Interviewer: The target is an iron-sulfur cluster biosynthesis family protein from Listeria, possibly a single domain of it: MQITITKDAQTRILKYADSSSKIILNFDDGVGELSHSPASCSLDLHFELVITSQTANFEDYNAEIETTIGTFYAKPYSLKYLDQNNTIKVGTSGALTLSGEYAGVIDGNLTVRDLHE

The starting design is a 74-residue minibinder: SKSPKEILKEIQALLRDGGDAEEIIKLLDELYEHYKGDEEVVDIIIEIKEELKDPNGDVNKIFRLFLKLVRAAQ

Predicted structure:
Amino acid sequence: MQITITKDAQTRILKYADSSSKIILNFDDGVGELSHSPASCSLDLHFELVITSQTANFEDYNAEIETTIGTFYAKPYSLKYLDQNNTIKVGTSGALTLSGEYAGVIDGNLTVRDLHE
Amino acid sequence: SKSPKEILKEIQALLRDGGDAEEIIKLLDELYEHYKGDEEVVDIIIEIKEELKDPNGDVNKIFRLFLKLVRAAQ
Repeated sequence: MQITITKDAQTRILKYADSSSKIILNFDDGVGELSHSPASCSLDLHFELVITSQTANFEDYNAEIETTIGTFYAKPYSLKYLDQNNTIKVGTSGALTLSGEYAGVIDGNLTVRDLHE
Repeated sequence: SKSPKEILKEIQALLRDGGDAEEIIKLLDELYEHYKGDEEVVDIIIEIKEELKDPNGDVNKIFRLFLKLVRAAQ
């Protein structure tokens, strides 16, 4: 499984990341340490990129995805929402878009969350 | 008398944990009763049920359709 990241998308992501950063593709379903909303929300299922310290250890985020800018980490079950070959690009709305080769658009508003501080 | 939100949360948990397809189908039938006037939601429910019943069904397609269902049912 891999993610190709276009140059303009790389620029947005790497604005917050350095060689000491870990990048997590978080499926925010209210489960796991990094999920924003508790499960009591309106069940707003979405993906986001979480940028954090290389030394950070989150038990549930041990799946690895190879990407153009290095390895991303994710919850293992969340990989079932992805294709074998996926893309992150800047969409027509100006937001980051996660797409799969068969799925098409998986998440049209992929946000970046910086947790270094 | 579960709410649509409660039904969707139960389906999500079964998908996450690798639960029984027959339980998911029962929950989708309950969800249908809440949305039977909504053509988009009904079409997605039917598509998920068909994929779950297909012995050659694609698990990834089921997951992606569920994400679409949650968004349509908002």

Where do they meet?

Designer: The binder's first and fourth helices face target loops carrying Asp29, Val31, Leu43, Leu45, Asp83, Ala103 and Ile106, and a helical stretch with Tyr77, Lys80 and Tyr81. The structures are computed, so every effect on binding is a prediction, not a measurement. Each round alters the best design so far, called the parent.

Interviewer: Binder Phe63, in helix 4, rests against target Lys80 and Tyr81. Does Phe63 to Ala impair binding?

Designer: Yes, predicted binding is impaired. Alanine still touches both residues, and binder Leu15 and Asn60 pick up contacts with Lys80, but a methyl group probably cannot cover the surface that the ring did.

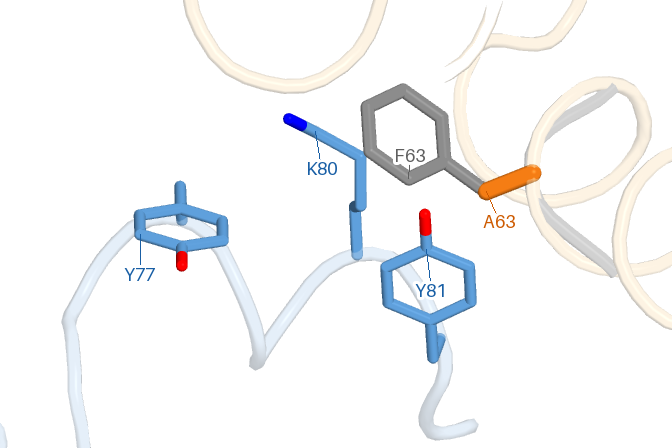
Phe63 to Ala near target Tyr77, Lys80 and Tyr81, with the old side chain gray, the new one orange and target residues blue. Dashes in these pictures mark polar contacts in a single prediction; some don't hold up in repeat predictions, and the text doesn't count them.

Interviewer: In helix 1, binder Leu8 touches target Leu43, and binder Arg16 lies against Val31 and Tyr77. Evaluate Leu8 to Ile with Arg16 to Ile: better binder, worse or equivalent?

Designer: A worse binder, as modelled, with no reliable placement on the target. Isoleucine branches close to the backbone and lacks arginine's reach, but either substitution could be responsible.

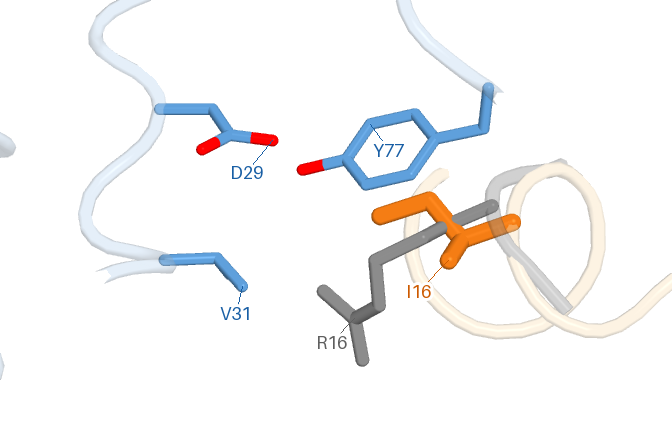
Arg16 to Ile near target Asp29, Val31 and Tyr77.

Interviewer: Binder Lys5 hydrogen-bonds to the backbone of target Cys41, and binder Leu67 sits against Leu45 and Tyr81. What affinity change is expected for Lys5 to His with Leu67 to Thr?

Designer: A large predicted decrease, and the docking becomes uncertain. Small, polar threonine plausibly leaves that hydrophobic patch underfilled, though histidine may contribute.

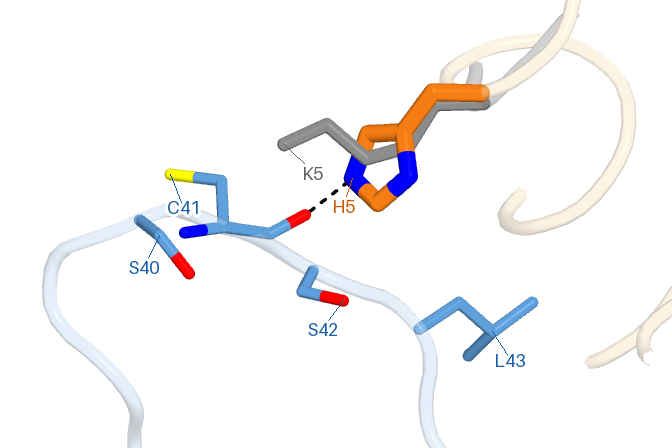
Lys5 to His beside target Ser40, Cys41, Ser42 and Leu43.

Interviewer: In helix 4, Val59 grazes target Lys80 and Phe66 contacts target Leu45. Classify Val59 to Gln with Phe66 to Arg: enhancing, neutral or detrimental?

Designer: Strongly detrimental in the prediction, with no dependable arrangement of the complex. Both substitutions put polar groups in place of hydrophobic ones, which might disturb the interface or the binder's own packing.

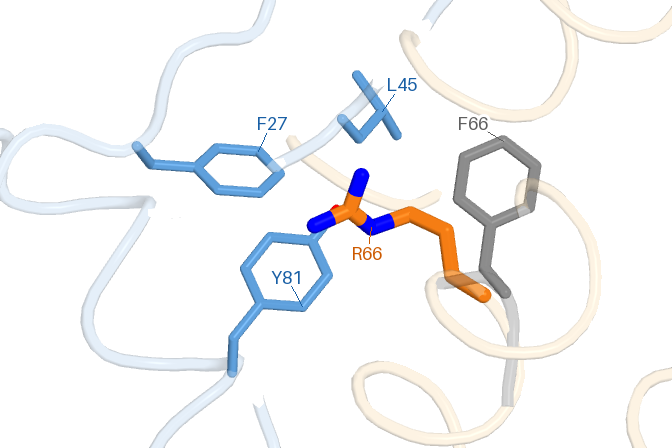
Phe66 to Arg, overlaid on the parent's pose, near target Phe27, Leu45 and Tyr81.

Interviewer: Binder Gln12, in helix 1, hydrogen-bonds to target Asp29. What is the net effect of Gln12 to Lys?

Designer: A net gain in predicted binding, so this becomes the parent. Lysine hydrogen-bonds to the backbone of target Asp29 and Ser42 and lies along Leu45. Binder Lys5 gains contact with Leu43, while Phe66 loses Leu45. The longer side chain may help by reaching across to both loops.

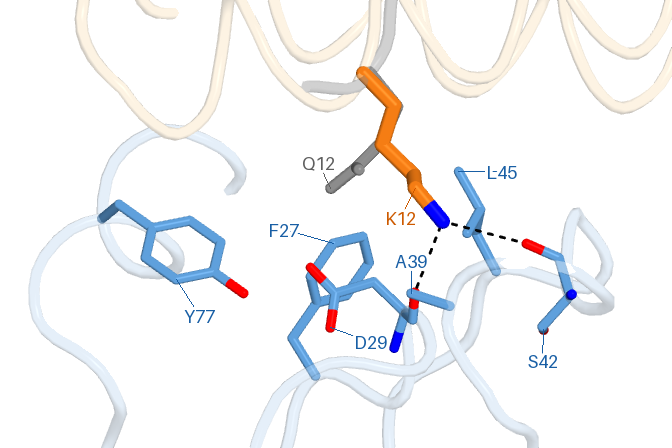
Gln12 to Lys among target Asp29, Ala39, Ser42 and Leu45.

Interviewer: Binder Arg16 touches target Val31 and Tyr77, and binder Leu67 touches Leu45 and Tyr81. Does Arg16 to Gln with Leu67 to Phe weaken binding?

Designer: Yes, the predicted loss is large, and the binder finds no convincing position. A rigid ring may crowd the space leucine fits, or glutamine may lack the length and charge of arginine.

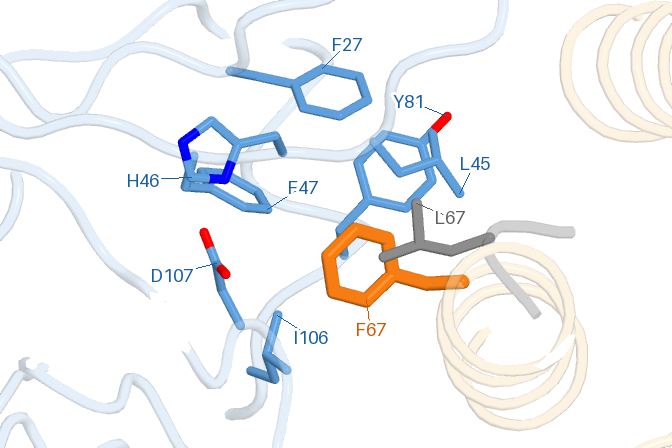
Leu67 to Phe near target Leu45, Tyr81 and Ile106.

Interviewer: Binder Lys9 contacts target Cys41 and Leu43, while Lys12 has its bonds to Asp29 and Ser42 and its contact with Leu45. Does Lys9 to Gln with Lys12 to Pro impair binding?

Designer: Yes, severely, according to the prediction. Gln9 only brushes target Pro38 and Ser42, and Pro12 only brushes Tyr81. Binder Asn60 also loses a hydrogen bond to the Leu82 backbone, and Leu67 loses Leu45. Proline cannot make lysine's bonds and tends to disrupt helices, so it is the likelier cause.

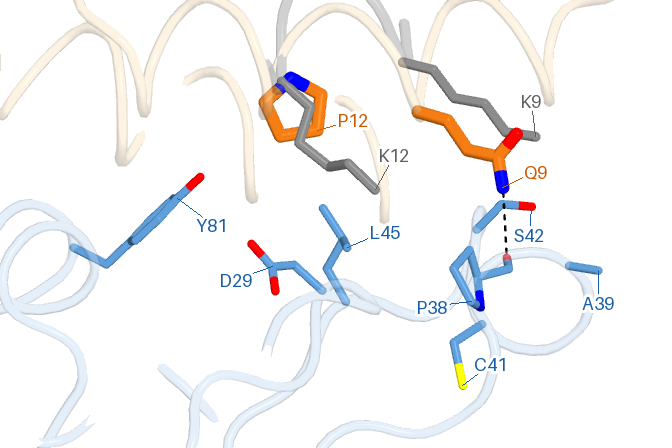
Lys9 to Gln and Lys12 to Pro near target Asp29, Pro38, Cys41, Ser42 and Tyr81.

Interviewer: In this parent, binder Phe63 still meets target Lys80 and Tyr81. Is Phe63 to Ala better, worse or equivalent with Lys12 present?

Designer: Worse again, as computed. Alanine keeps both neighbors, and binder Leu15 and Asn60 again gain contacts with Lys80, apparently without making up for the missing ring.

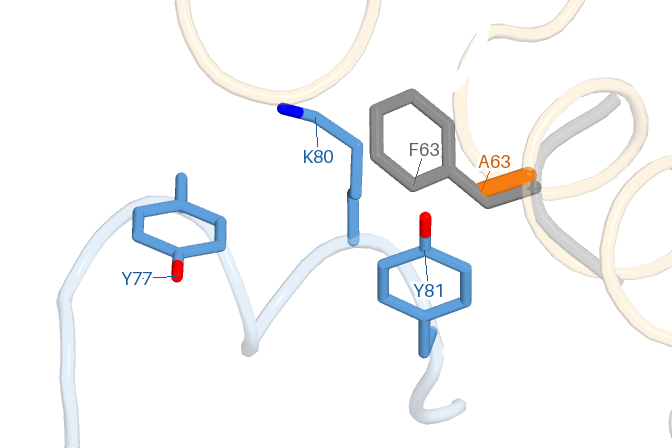
Phe63 to Ala beside target Tyr77, Lys80 and Tyr81.

Interviewer: Binder Arg64, in helix 4, leans on target Ala103, and in the starting design it also pairs with Asp83. What affinity change is expected for Arg64 to Glu?

Designer: A large predicted decrease, with no trustworthy docking. The substitution brings a negative charge near target Asp83, so repulsion is a reasonable explanation.

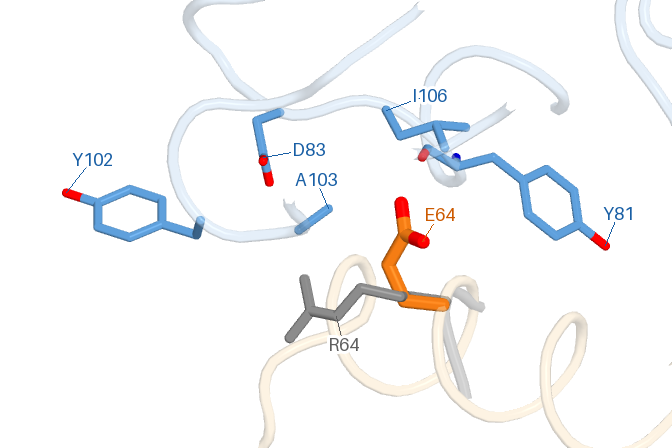
Arg64 to Glu, overlaid on the parent's pose, near target Tyr81, Asp83 and Ala103.

Interviewer: Binder Arg71 hydrogen-bonds to the backbone of target Leu45 and Ile106, and the terminal Gln74 to that of Leu43. Is Arg71 to Glu with Gln74 to Glu enhancing, neutral or detrimental?

Designer: Predicted to be highly detrimental, leaving the placement unresolved. Glutamate side chains cannot donate hydrogen bonds to backbone carbonyls, and target Asp44 and Asp107 may repel them. The two effects cannot be separated.

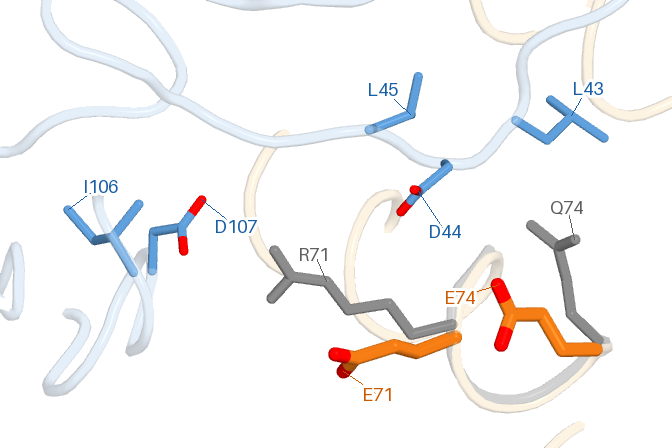
Arg71 to Glu and Gln74 to Glu, overlaid on the parent's pose, near target Leu43, Asp44, Leu45, Ile106 and Asp107.

Interviewer: Binder Phe63 covers target Lys80 and Tyr81, and Gln74 bonds to the Leu43 backbone. What is the net effect of Phe63 to Ile with Gln74 to Leu?

Designer: A large net loss in modelled binding, without a credible bound position. Isoleucine is hydrophobic but lacks the flat ring, and leucine's side chain cannot hydrogen-bond. Either could matter.

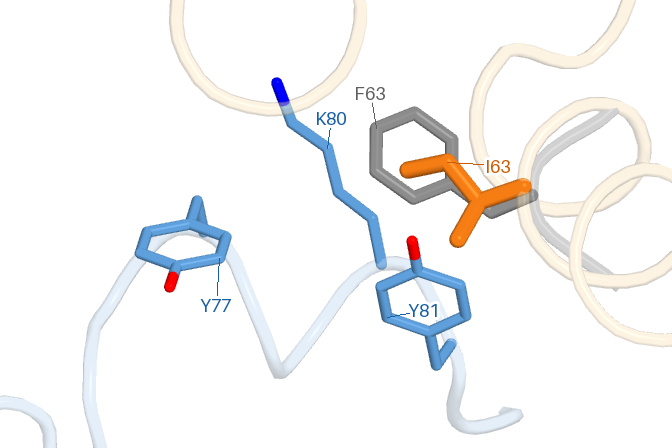
Phe63 to Ile, overlaid on the parent's pose, near target Tyr77, Lys80 and Tyr81.

Interviewer: Binder Glu22, in helix 2, has no consistent target contact, and Arg64 touches target Ala103. Does Glu22 to Lys with Arg64 to Gln weaken binding?

Designer: No, it is predicted to strengthen it greatly, and both substitutions enter the parent. Gln64 hydrogen-bonds to target Asp83 and the Tyr81 backbone, and nestles against Tyr81 and Ala103. A neutral amide can donate hydrogen bonds here without glutamate's repulsion, and may fit better than arginine. Lys22 still makes no lasting contact, but it changes the binder's charge and could share the credit.

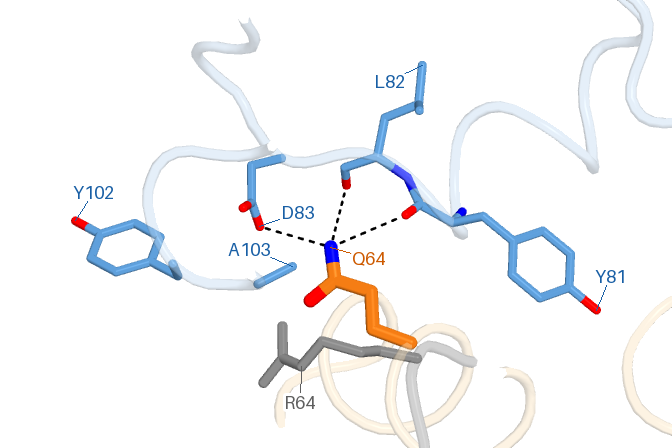
Arg64 to Gln among target Tyr81, Leu82, Asp83 and Ala103.

Interviewer: Binder Lys12 now bonds to the backbone of target Asp29, Ala39 and Ser42 and touches Leu45, while Val59 contacts Lys80. Does Lys12 to Glu with Val59 to Ile impair binding?

Designer: No, predicted binding improves, and this is the new parent. Ile59 keeps the Lys80 contact with a larger side chain. Glu12 sits against target Asp29 despite their like charges, and binder Asn60 loses its bond to Leu82, so those contacts do not explain the gain. Binder Arg16 does form a salt bridge with Asp29, which may compensate. Neither substitution can be credited alone.

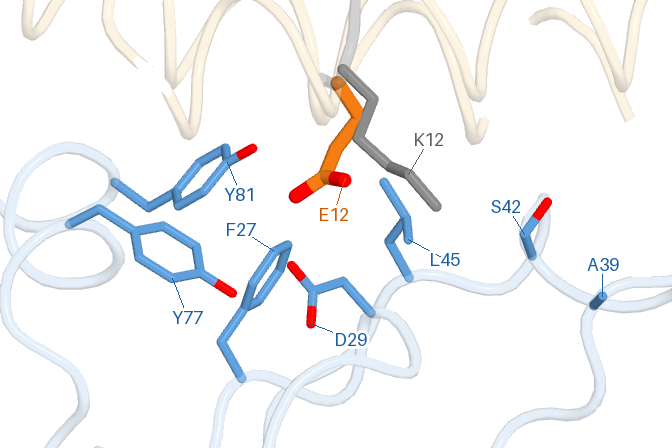
Lys12 to Glu near target Asp29, Ala39, Ser42 and Leu45.

Interviewer: Binder Lys5 lies against target Leu43, and Arg71 bonds to the Ile106 backbone and pairs with Asp107. Evaluate Lys5 to Trp with Arg71 to Asn: better, worse or equivalent?

Designer: A much worse binder by prediction, with no well-defined docking. Asparagine is short and uncharged, so it cannot keep the salt bridge, and bulky tryptophan may crowd the Leu43 loop.

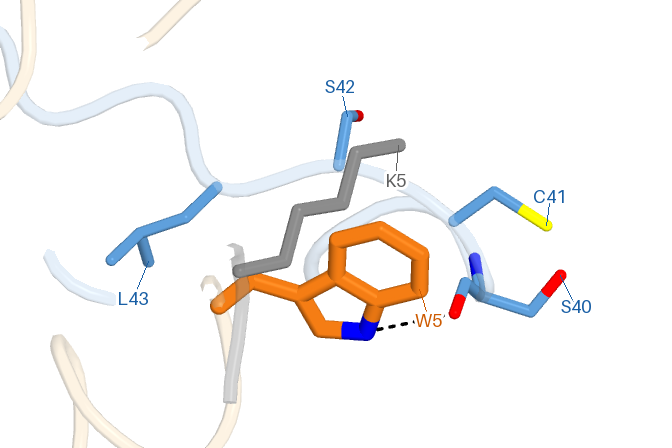
Lys5 to Trp beside target Ser40, Cys41, Ser42 and Leu43.

Interviewer: Binder Arg16 pairs with target Asp29 and touches Val31 and Tyr77, while Lys68, in helix 4, skims Ala103. What affinity change is expected for Arg16 to His with Lys68 to Arg?

Designer: A large computed decrease. His16 touches Tyr77 and Tyr81 and hydrogen-bonds to the latter, but gives up Asp29 and Val31. Binder Glu12 shifts from Asp29 to Leu45, and Arg68 holds no regular contact. The lost salt bridge is a plausible cause.

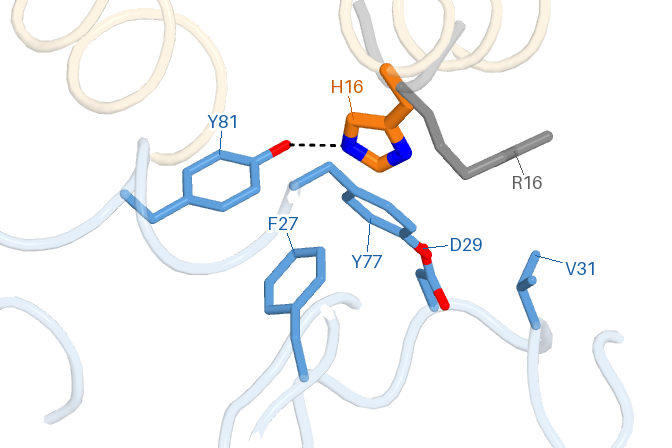
Arg16 to His near target Asp29, Val31, Tyr77 and Tyr81.

Interviewer: Binder Lys5 contacts target Leu43, and Phe63 contacts Lys80 and Tyr81. Classify Lys5 to Val with Phe63 to Ala: enhancing, neutral or detrimental?

Designer: Very detrimental, as modelled. The binder shifts position, neither new residue stays in touch with the target, and binder Arg71 loses its salt bridge to Asp107. Ala63 alone is unfavorable in earlier parents, so it probably contributes, and valine may add to the loss.

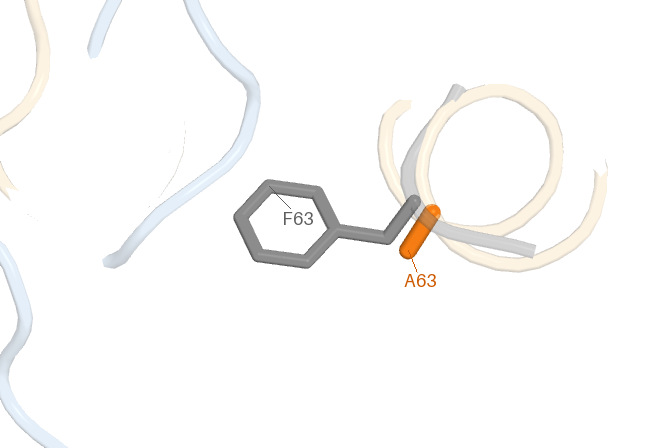
Phe63 to Ala, with the parent binder laid onto the variant's pose.

Interviewer: Binder Glu12 sits against target Asp29, and Arg16 engages Asp29, Val31 and Tyr77. What is the net effect of Glu12 to Asn with Arg16 to Val?

Designer: A large net loss in predicted binding. Asn12 makes only glancing contact with Asp29, Leu45 and Tyr81, Val16 keeps just Tyr77, and binder Gln74 loses its bond to Leu43. Removing the like-charge pairing is evidently not enough when both side chains shorten and the salt bridge goes.

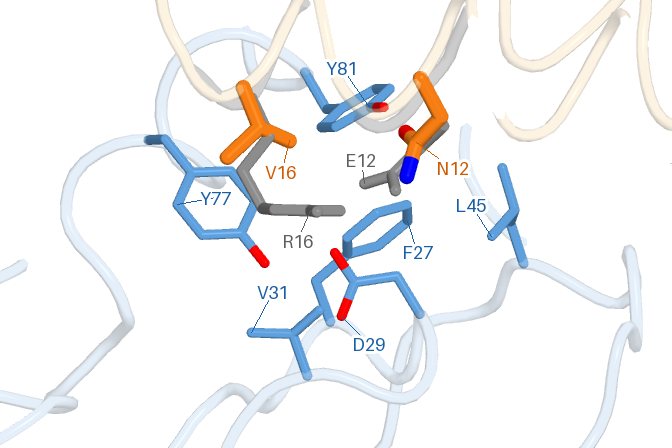
Glu12 to Asn and Arg16 to Val near target Asp29, Val31, Leu45, Tyr77 and Tyr81.

Interviewer: Which design is best overall?

Designer: The one carrying Gln12 to Glu, Glu22 to Lys, Val59 to Ile and Arg64 to Gln. It is predicted to bind far better than the start, with a confidently modelled interface. Its sequence is: SKSPKEILKEIEALLRDGGDAKEIIKLLDELYEHYKGDEEVVDIIIEIKEELKDPNGDINKIFQLFLKLVRAAQ

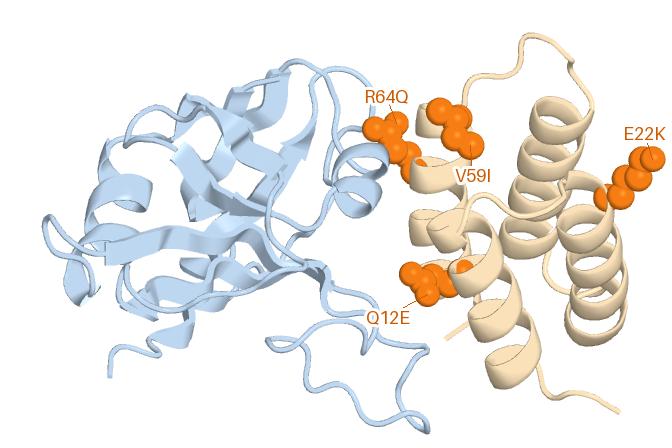
The final complex, with the target pale blue, the binder pale orange and side chains that differ from the start as orange spheres.

Interviewer: What does this target want from a binder?

Designer: The predictions favor a hydrophobic face with hydrogen-bond donors around it. On the binder, Phe63 covers target Lys80 and Tyr81, Ile59 adjoins Lys80, and Leu8, Leu67 and Val70 together cover Leu43 and Leu45. Arg16 and Arg71 reach target Asp29 and Asp107, Gln64 bonds to Asp83 and nearby backbone, and Asn60 and Gln74 bond to backbone too. Lys5 lies along Leu43, and position 12 accepts a long polar side chain, with no clear rule on charge.

They disfavor alanine at 63 and glutamate at 64, each seen on its own. On the weaker evidence of paired substitutions, avoid replacing either interface arginine, changing Leu67, losing Phe66 or putting proline at 12.